# Mutational analysis of a minibinder against a halobacterial UspA domain

The target was a UspA domain-containing protein from Halobacteria.

Target sequence: MPRALVAIEDTDRDRDVLQRARTFAIGADIDLVVVALATPDEYEEVERTLDEIGRAEHTSYDEDAILEGLFGDVDDLAHEVLGDAVDYELRPVVADTSNQATSIVDIAQNTDCDHVFLAGVRRSPTKKAIFGDRAQQVILEFEGYVTVSMGR

Starting binder sequence: SNYDLDGLSKEEARRVIKKLWRKILQNIIAIKAMIDEAKERLAEEIEENGDSDRAQALKAYLELLRENLEQAIEDFDDVVDLWYEYQ

Predicted complex (target, then binder):
């Protein structure tokens, strides 16, 4: 049975797309893959902060602590929204902005997804495009169906 | 990215726009089929179990699919407008 993927990067902005993916998954009777996105710069900032704390307290923090600092809020949001209603798998991804679309497509293909849900932003009038760069790349490269929820 | 129309020749941009058009059309066709299937499943659920929790879930699913269809049709119209800009 195919699954659906939903991409999350901002817990305040992306609650709505996650709720839409939930409604879809329940109605279609399928499971979800939740991809949590962050950049290497965000990873390094969390790492640096924990390093400073560790020196002050004579301890060290491993990668699990960095990942908790980076993705814990998305993990909490997924549990809150999906919890007992939908079975899901959380996939944390650290990738440069320019590589995130490729990561989304690769994960969707490797986890047997036939649907991808993205939050989208319409381009400004000065750029001839309908979707943001990441959403457009996913639409063009993914061999399946992409739903782009336009934000408010 | 390789799909940024401002960085492409006019011929290359047209090919990207045409592919985007096909993907949106395919999505519209798929959403319409999902709506038809969900309507049948809802009718069967109501017949067997009335306005059950499952019937309520199918109604919410149908509402979402109709919203997605409306958005996809708007996106389709936008791609058509974009294509004419590159002629």
């Amino acid at each position: 049975m195919p699954r659906a993927l939903v991409a999350i990067e901002d817990t305040d902005r992306d609650r709505d797309v996650l709720q839409r993916a939930r409604t879809f998954a329940i109605g279609a009777d399928i499971d979800l893959v939740v991809v949590a996105l962050a950049t290497p710069d965000e990873y390094e900032e969390v790492e640096r902060t924990l390093d400073e704390i560790g020196r002050a307290e004579h301890t060290s923090y491993d990668e699990d602590a960095i990942l908790e600092g980076l993705f814990g809020d998305v993990d909490d949001l997924a549990h809150e929204v999906l919890g007992d209603a939908v079975d899901y798998e959380l996939r944390p991804v650290v990738a440069d902005t320019s590589n995130q679309a490729t990561s989304i497509v690769d994960i969707a293909q490797n986890t047997d997804c036939d649907h991808v849900f993205l939050a989208g932003v319409r381009r400004s009038p000065t750029k001839k495009a309908i979707f943001g760069d990441r959403a457009q790349q996913v639409i063009l490269e993914f061999e399946g169906y992409v739903t782009v929820s336009m934000g408010r | 990215s390789n799909y940024d129309l401002d960085g492409l020749s006019k011929e290359e941009a047209r090919r990207v726009i045409k592919k985007l058009w096909r993907k949106i059309l395919q999505n519209i066709i798929a959403i319409k089929a999902m709506i038809d299937e969900a309507k049948e499943r809802l009718a069967e659920e109501i017949e067997e179990n009335g306005d059950s929790d499952r019937a309520q879930a199918l109604k919410a699913y149908l509402e979402l699919l109709r919203e997605n269809l409306e958005q996809a049709i708007e996106d389709f119209d936008d791609v058509v407008d974009l294509w004419y800009e590159y002629q």

All structures and effects on binding described here came from computation, and none was measured in the laboratory.

## Helix 2 and the N-terminal loop

The starting binder served as the first template, and design 1 made three mutations in its helix 2: Leu65Trp, Glu67Asp and Asn68Ile. Leu65 had rested against target Phe24, Glu67 had formed a salt bridge with target Arg20, and Asn68 had grazed target Arg20 and Thr147. Predicted binding was much weaker, and the template was kept. Trp65 reached target Phe24 and His115, and Ile68 met target Thr147, but Asp67 lost the salt bridge, probably because it was too short. Hydrogen bonds from binder Tyr3, Lys19 and Asn27 also disappeared, suggesting a disturbance well beyond the mutated sites.

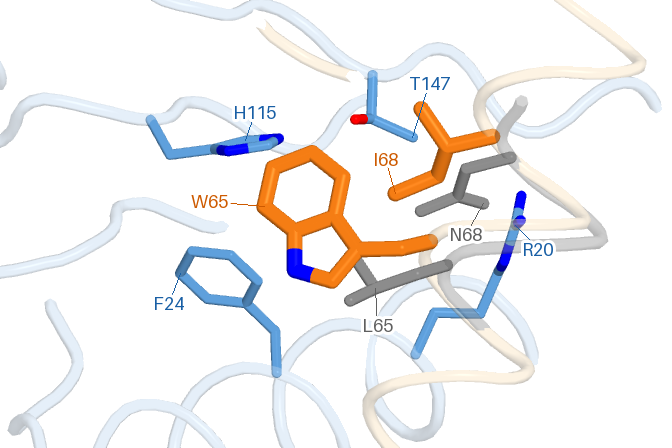
Leu65Trp and Asn68Ile near target Arg20, Phe24, His115 and Thr147, with old side chains in gray, new ones in orange and target residues in blue. The close-ups each come from a single predicted structure, whose polar contacts are dashed; the text counts only contacts that most of the models share.

Design 2 combined Asp4Asn and Asp6Glu in the N-terminal loop with Ala30Val in helix 1. Asp4 had made no lasting contact, Asp6 had brushed target Lys127, and Ala30 had lain against target Tyr145. This design was expected to be a weaker binder and was set aside. Asn4 remained free, Glu6 only skimmed target Thr126 and Lys127, and Val30 lost touch with target Tyr145. That loss may have contributed, although the three effects could not be separated.

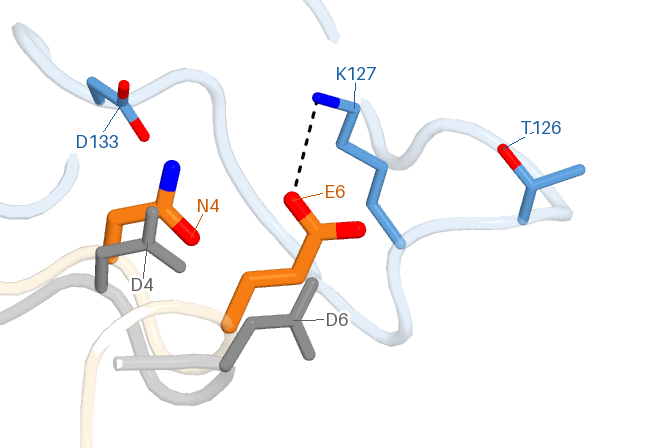
Asp6Glu and Asp4Asn with target Thr126, Lys127 and Asp133.

Design 3 carried Tyr3Phe and Gln71Glu. Tyr3 had lain across target Gln137, Leu140 and Glu141, hydrogen bonding to Glu141 and, through the backbone, to Gln136. Gln71, in helix 2, had lightly touched target Arg122, Val148 and Met150. Binding was predicted to be far weaker, so neither mutation was retained. Phe3 contacted only target Gln136, Glu71 stayed marginal, and binder Lys19 lost its hydrogen bond to the target Leu140 backbone. The tyrosine hydroxyl, which phenylalanine lacks, may have helped hold the loop against the target helix.

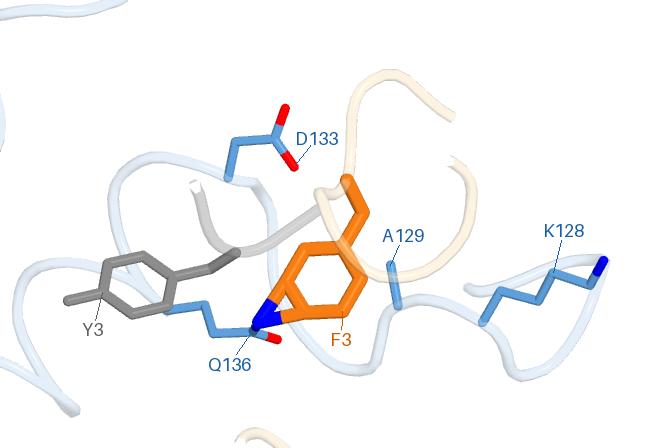
Tyr3Phe with target Lys128, Ala129, Asp133 and Gln136, the old binder overlaid on the new pose.

## The patch around target Phe24

Design 4 trimmed two helix 2 side chains through Leu58Ala and Leu65Ala. Leu58 had just reached target Gly27, while Leu65 had contacted target Phe24. Predicted binding was essentially unchanged, and the template stayed in place. Neither alanine held a contact, and the binder adopted a different pose. The tie therefore did not show that the leucines were dispensable in the original arrangement.

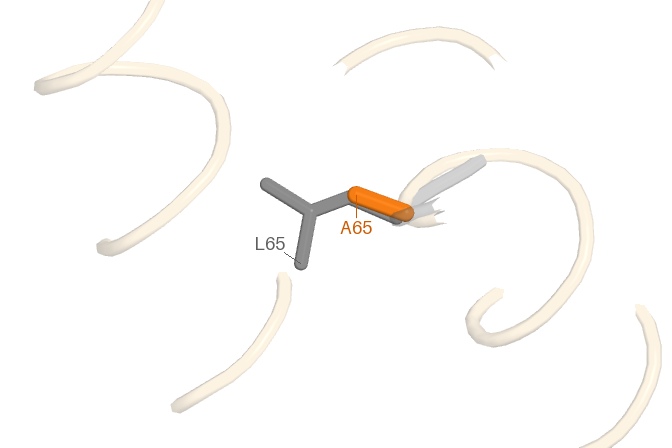
Leu65Ala, with the old binder overlaid on the new pose and no target residue near enough to draw.

Asn27Gln, Ala60Trp and Leu64Gln made up design 5. Asn27, in helix 1, had hydrogen bonded to the backbone of target Val146. In helix 2, Ala60 had grazed target Thr23, and Leu64 had sat against target Arg20, Thr23 and Phe24. The design was expected to bind about as well as the template and was not adopted. The binder again docked differently, with none of the new residues steadily engaged, so these contacts did not explain the tie.

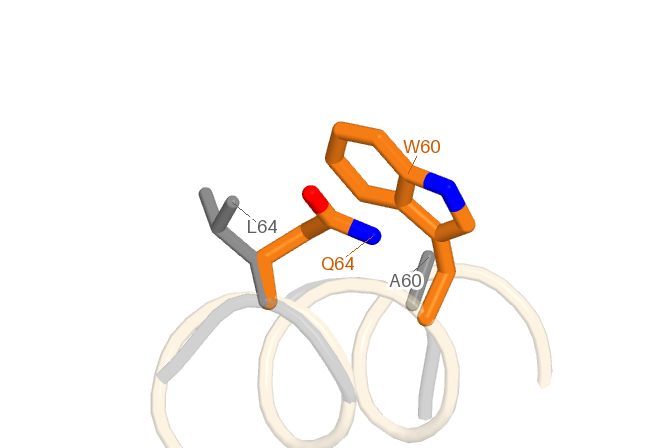
Leu64Gln and Ala60Trp, with the old binder superimposed on the new pose and no target residue in drawing range.

Design 6 paired Tyr3Glu with Leu65Gln, replacing the ring that lay along target Gln137, Leu140 and Glu141 and the leucine beside target Phe24. Its predicted binding was weaker, and it was dropped. Gln65 still contacted target Phe24, but Glu3 only brushed target Asp133. Glutamate offered no ring for packing and was probably ill suited to a site bordered by acidic residues.

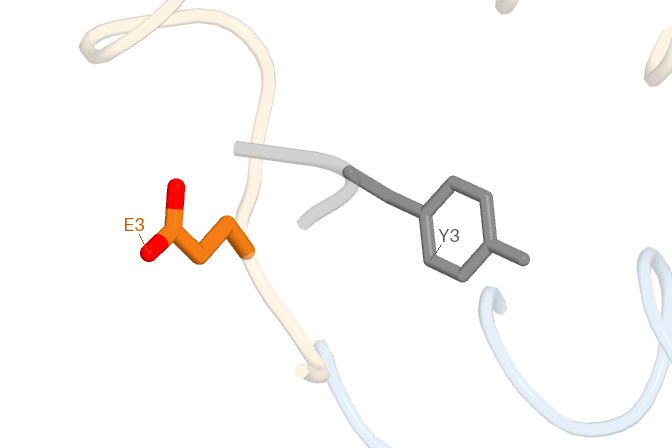
Tyr3Glu, with the old binder overlaid on the new pose and no target residue close enough to show.

## The target's last strand and the Phe131 loop

Design 7 introduced Asn27Val, Asp75Asn and Leu82Val. Asn27 had bonded to the target Val146 backbone, while in helix 2 Asp75 had contacted target Phe131 and Leu82 had contacted target Lys128. Predicted binding was stronger, and this design became the template. Val27 lay against target Tyr145, Val82 met target Ile130, and Asn75 kept the Phe131 contact while adding a hydrogen bond to the target Val148 backbone. The binder's N-terminal loop also engaged target Lys128, and binder Val16 reached target Leu140, although binder Asp78 and Val79 left target Ile130. A neutral amide plausibly suited this nonpolar site better than a carboxylate and could donate a hydrogen bond, but no mutation was tested alone.

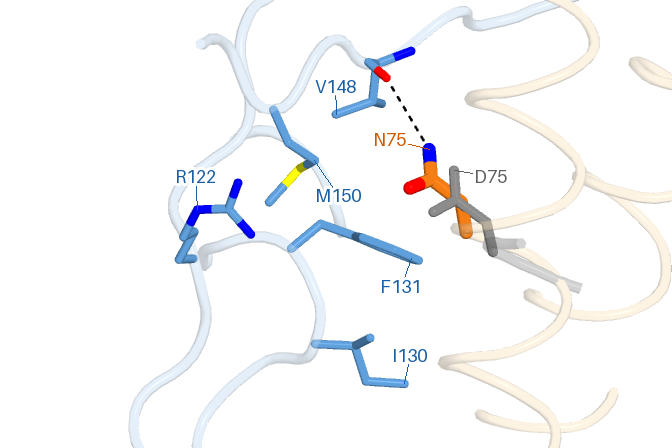
Asp75Asn with target Arg122, Ile130, Phe131, Val148 and Met150.

Design 8 combined Leu8Met, Ala43Lys and the reversion Asn75Asp. Of the replaced residues, only Asn75 had engaged the target, at Phe131 and Val148. The design was expected to be a much weaker binder, and the template was retained. The pose shifted, none of the new residues made a stable contact, and the N-terminal loop lost interactions with target Lys128 and Glu141. Aspartate cannot normally donate a hydrogen bond to a backbone carbonyl, which made the reversion the likeliest, though unproven, cause.

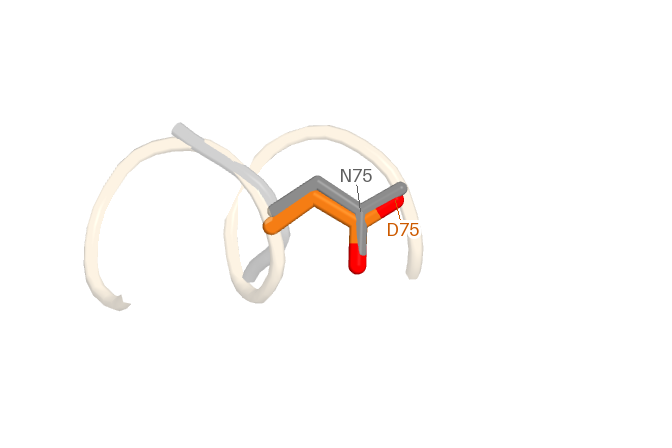
Asn75Asp, with the old binder laid over the new pose and no target residue near enough to draw.

## The two ends of the interface

Design 9 altered helix 2 with Ala60Leu, Tyr61Phe and Glu67Leu. Ala60 had skimmed target Thr23, Tyr61 had covered target Phe24, Gly27 and Ala28, and Glu67 had paired with target Arg20. Predicted binding was far weaker, and the mutations were discarded. The binder could not be placed reliably, so new contacts could not be assigned. As in design 1, the salt bridging glutamate had been removed, which may have been part of the cause.

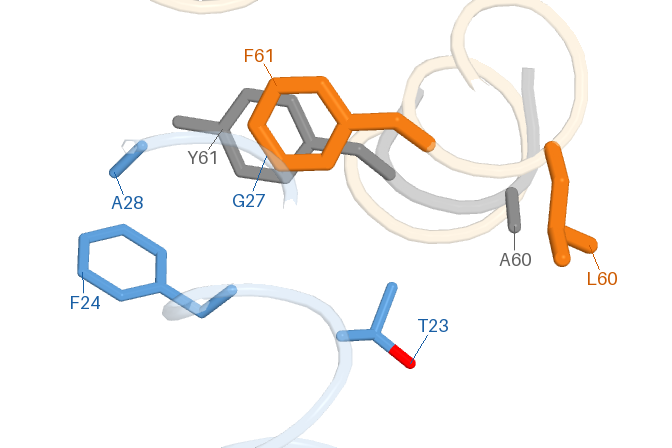
Tyr61Phe and Ala60Leu with target Thr23, Phe24, Gly27 and Ala28.

Design 10 applied Asp6Glu and Ala30Val to the current template, where Asp6 had lightly touched target Thr126, Lys127 and Lys128, and Ala30 had contacted target Tyr145. It was expected to be a stronger binder and became the new template. Glu6 settled against target Lys127, perhaps aided by its longer reach, and Val30 kept the contact with target Tyr145. Both mutations had been part of design 2, so their effect apparently depended on the intervening mutations or on the absence of Asp4Asn.

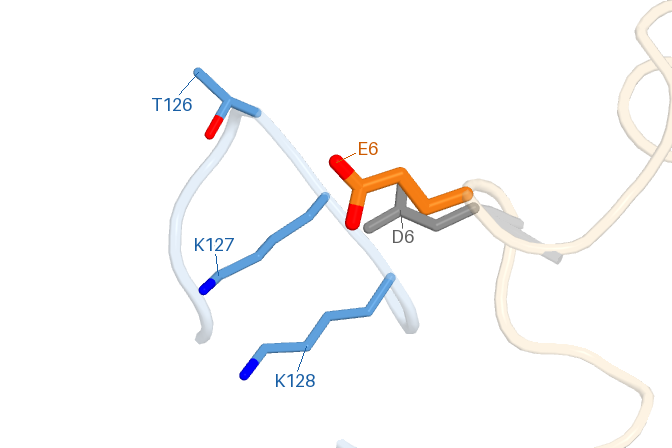
Asp6Glu with target Thr126, Lys127 and Lys128.

Design 11 contained Leu5Tyr, Leu65Tyr and Glu74Pro. Leu5 and Glu74 had been in slight contact with target Lys128 and Arg122, respectively, and Leu65 had rested on target Phe24. Binding was predicted to be much weaker, leaving the template unchanged. No dependable binding mode emerged. Proline lacks the backbone NH that a helix needs and may have distorted helix 2, while a large ring at position 65 had also accompanied the decline in design 1.

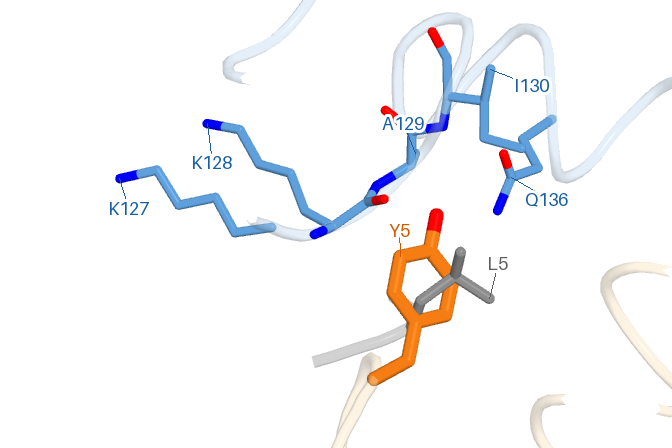
Leu5Tyr with target Lys127, Lys128, Ala129, Ile130 and Gln136, the variant overlaid on the earlier design's pose.

In design 12, the mutations were Arg41Lys and Ala60Gly. Arg41, in helix 1, had hydrogen bonded to the backbone of target Gly27, and Ala60 had grazed target Thr23. The result was a far weaker predicted binder, which was not carried forward. Its position on the target was uncertain. Lysine might have failed to reproduce the arginine's hydrogen bond, and glycine might have loosened helix 2, but neither explanation could be checked against contacts.

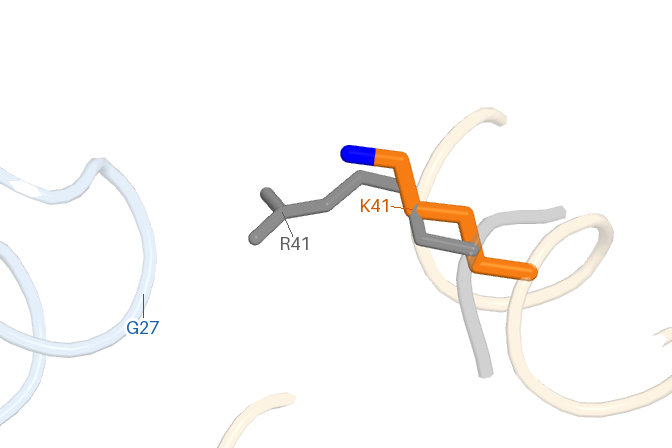
Arg41Lys with target Gly27.

## Helix 1 and neighboring contacts

Design 13 introduced Gly7Lys in the N-terminal loop and Trp21Tyr and Ile31Asn in helix 1. Gly7 and Trp21 had made no persistent contact, and Ile31 had only brushed target Thr147. Predicted binding was stronger, and the design took over as the template. None of the new side chains engaged the target, so their contacts did not explain the gain. An indirect effect on the binder's conformation was possible.

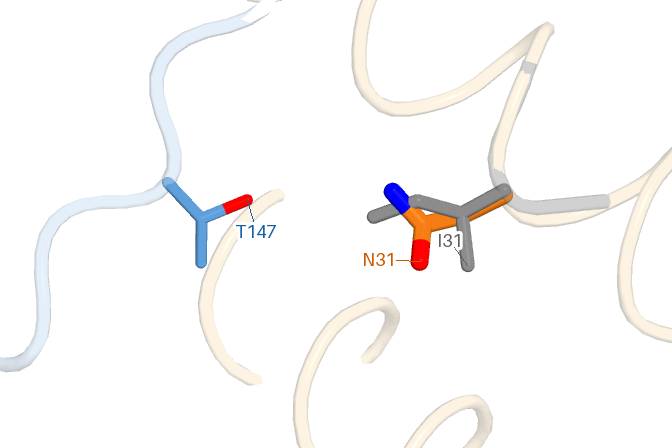
Ile31Asn with target Thr147.

Design 14 carried Asp4Asn and Lys32Ile, at loop and helix 1 positions that had no regular contact with the target in this template. Predicted binding stayed about the same, and the template was kept. Both new residues were also unengaged, which probably accounted for the tolerance.

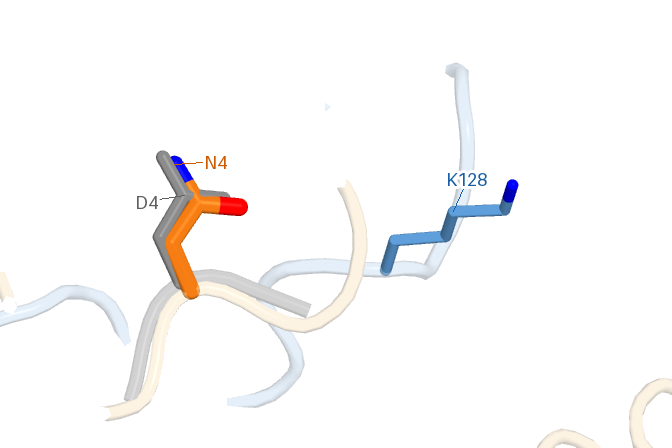
Asp4Asn with target Lys128.

Design 15 combined Glu6His, Lys23Val and Met34Phe. Glu6 had contacted target Thr126 and Lys127, and Met34 had lain against target Phe24 and His115. Lys23 had rested on target Ile139 and hydrogen bonded to the backbone of target Ile139, Phe142 and Gly144. This design was expected to be a much weaker binder and was rejected. His6 moved to target Lys128, Phe34 lost its contacts, and Val23 kept only the packing against target Ile139. Binder Val16 and Val27 also left target Leu140 and Tyr145. The lysine's ammonium group had probably capped carbonyls at the end of the target helix, a role valine could not fill, although the other mutations may have shared in the loss.

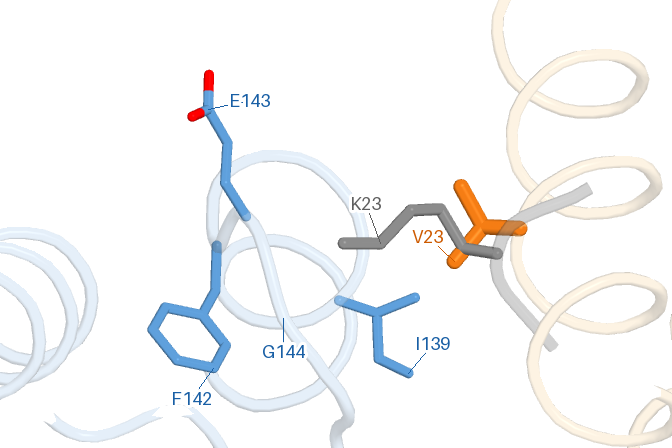
Lys23Val with target Ile139, Phe142, Glu143 and Gly144.

Design 16 placed Gln71Arg and Val79Tyr in helix 2. In this template, Gln71 had contacted target Ser149 and Met150 and hydrogen bonded to the latter's backbone, while Val79 had touched target Ile130 and Phe131. Predicted binding was weaker, and the template was retained. Tyr79 preserved the valine's contacts, but Arg71 lost those of the glutamine and lay near target Arg152. Hydrogen bonds from binder Lys23 to target Ile139 and from binder Asn75 to target Val148 were also lost. Repulsion between the arginines was a plausible contributor.

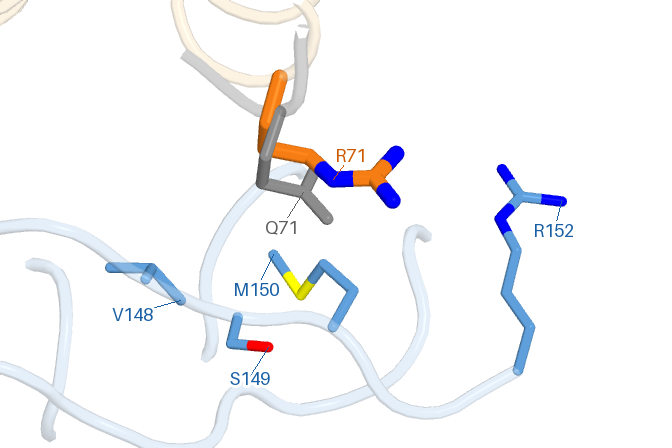
Gln71Arg with target Val148, Ser149, Met150 and Arg152.

## Preferences of the target surface

Design 13 was the best overall. It carried Asp6Glu, Gly7Lys, Trp21Tyr, Asn27Val, Ala30Val, Ile31Asn, Asp75Asn and Leu82Val. Its interface was modelled with confidence, and it was expected to be a much stronger binder than the starting design.

Final binder sequence: SNYDLEKLSKEEARRVIKKLYRKILQVIIVNKAMIDEAKERLAEEIEENGDSDRAQALKAYLELLRENLEQAIENFDDVVDVWYEYQ

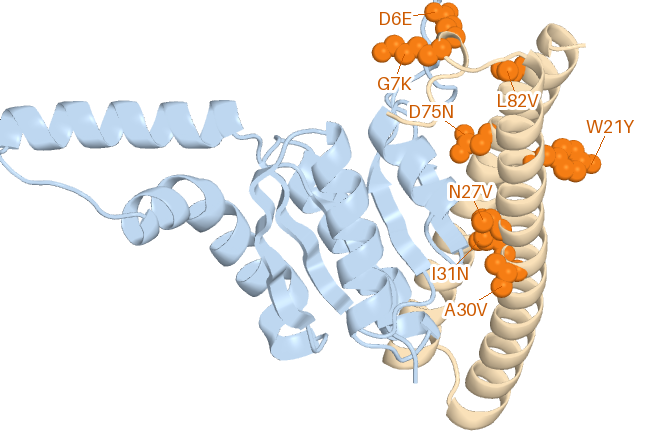
The final complex, with the target in pale blue, the binder in pale orange and side chains that differ from the start as orange spheres.

Because mutations were made in groups, preferences at single positions remained inferences. The predictions favored nonpolar contact across several target patches. Binder Met34, Tyr61, Leu64 and Leu65 surrounded target Phe24, and binder Val27 and Val30 lay against target Tyr145. Binder Val16 and Leu20 met target Leu140, while binder Ile24, Val79 and Val82 covered the target loop bearing Ile130 and Phe131.

They also favored polar groups with suitable reach and charge. Binder Tyr3 and Glu67 paired with target Glu141 and Arg20, respectively, and binder Glu6 lay beside target Lys127. Exposed target backbone was met by the long basic side chains of binder Lys19, Lys23 and Arg41, and along the last strand and the adjoining loop by the neutral amides of binder Asn75 and Gln71.

The predictions argued against replacing binder Tyr3, Lys23, Arg41 or Glu67, placing a charge at position 71 or 75, adding a large ring at position 34 or 65, or introducing proline or glycine into helix 2.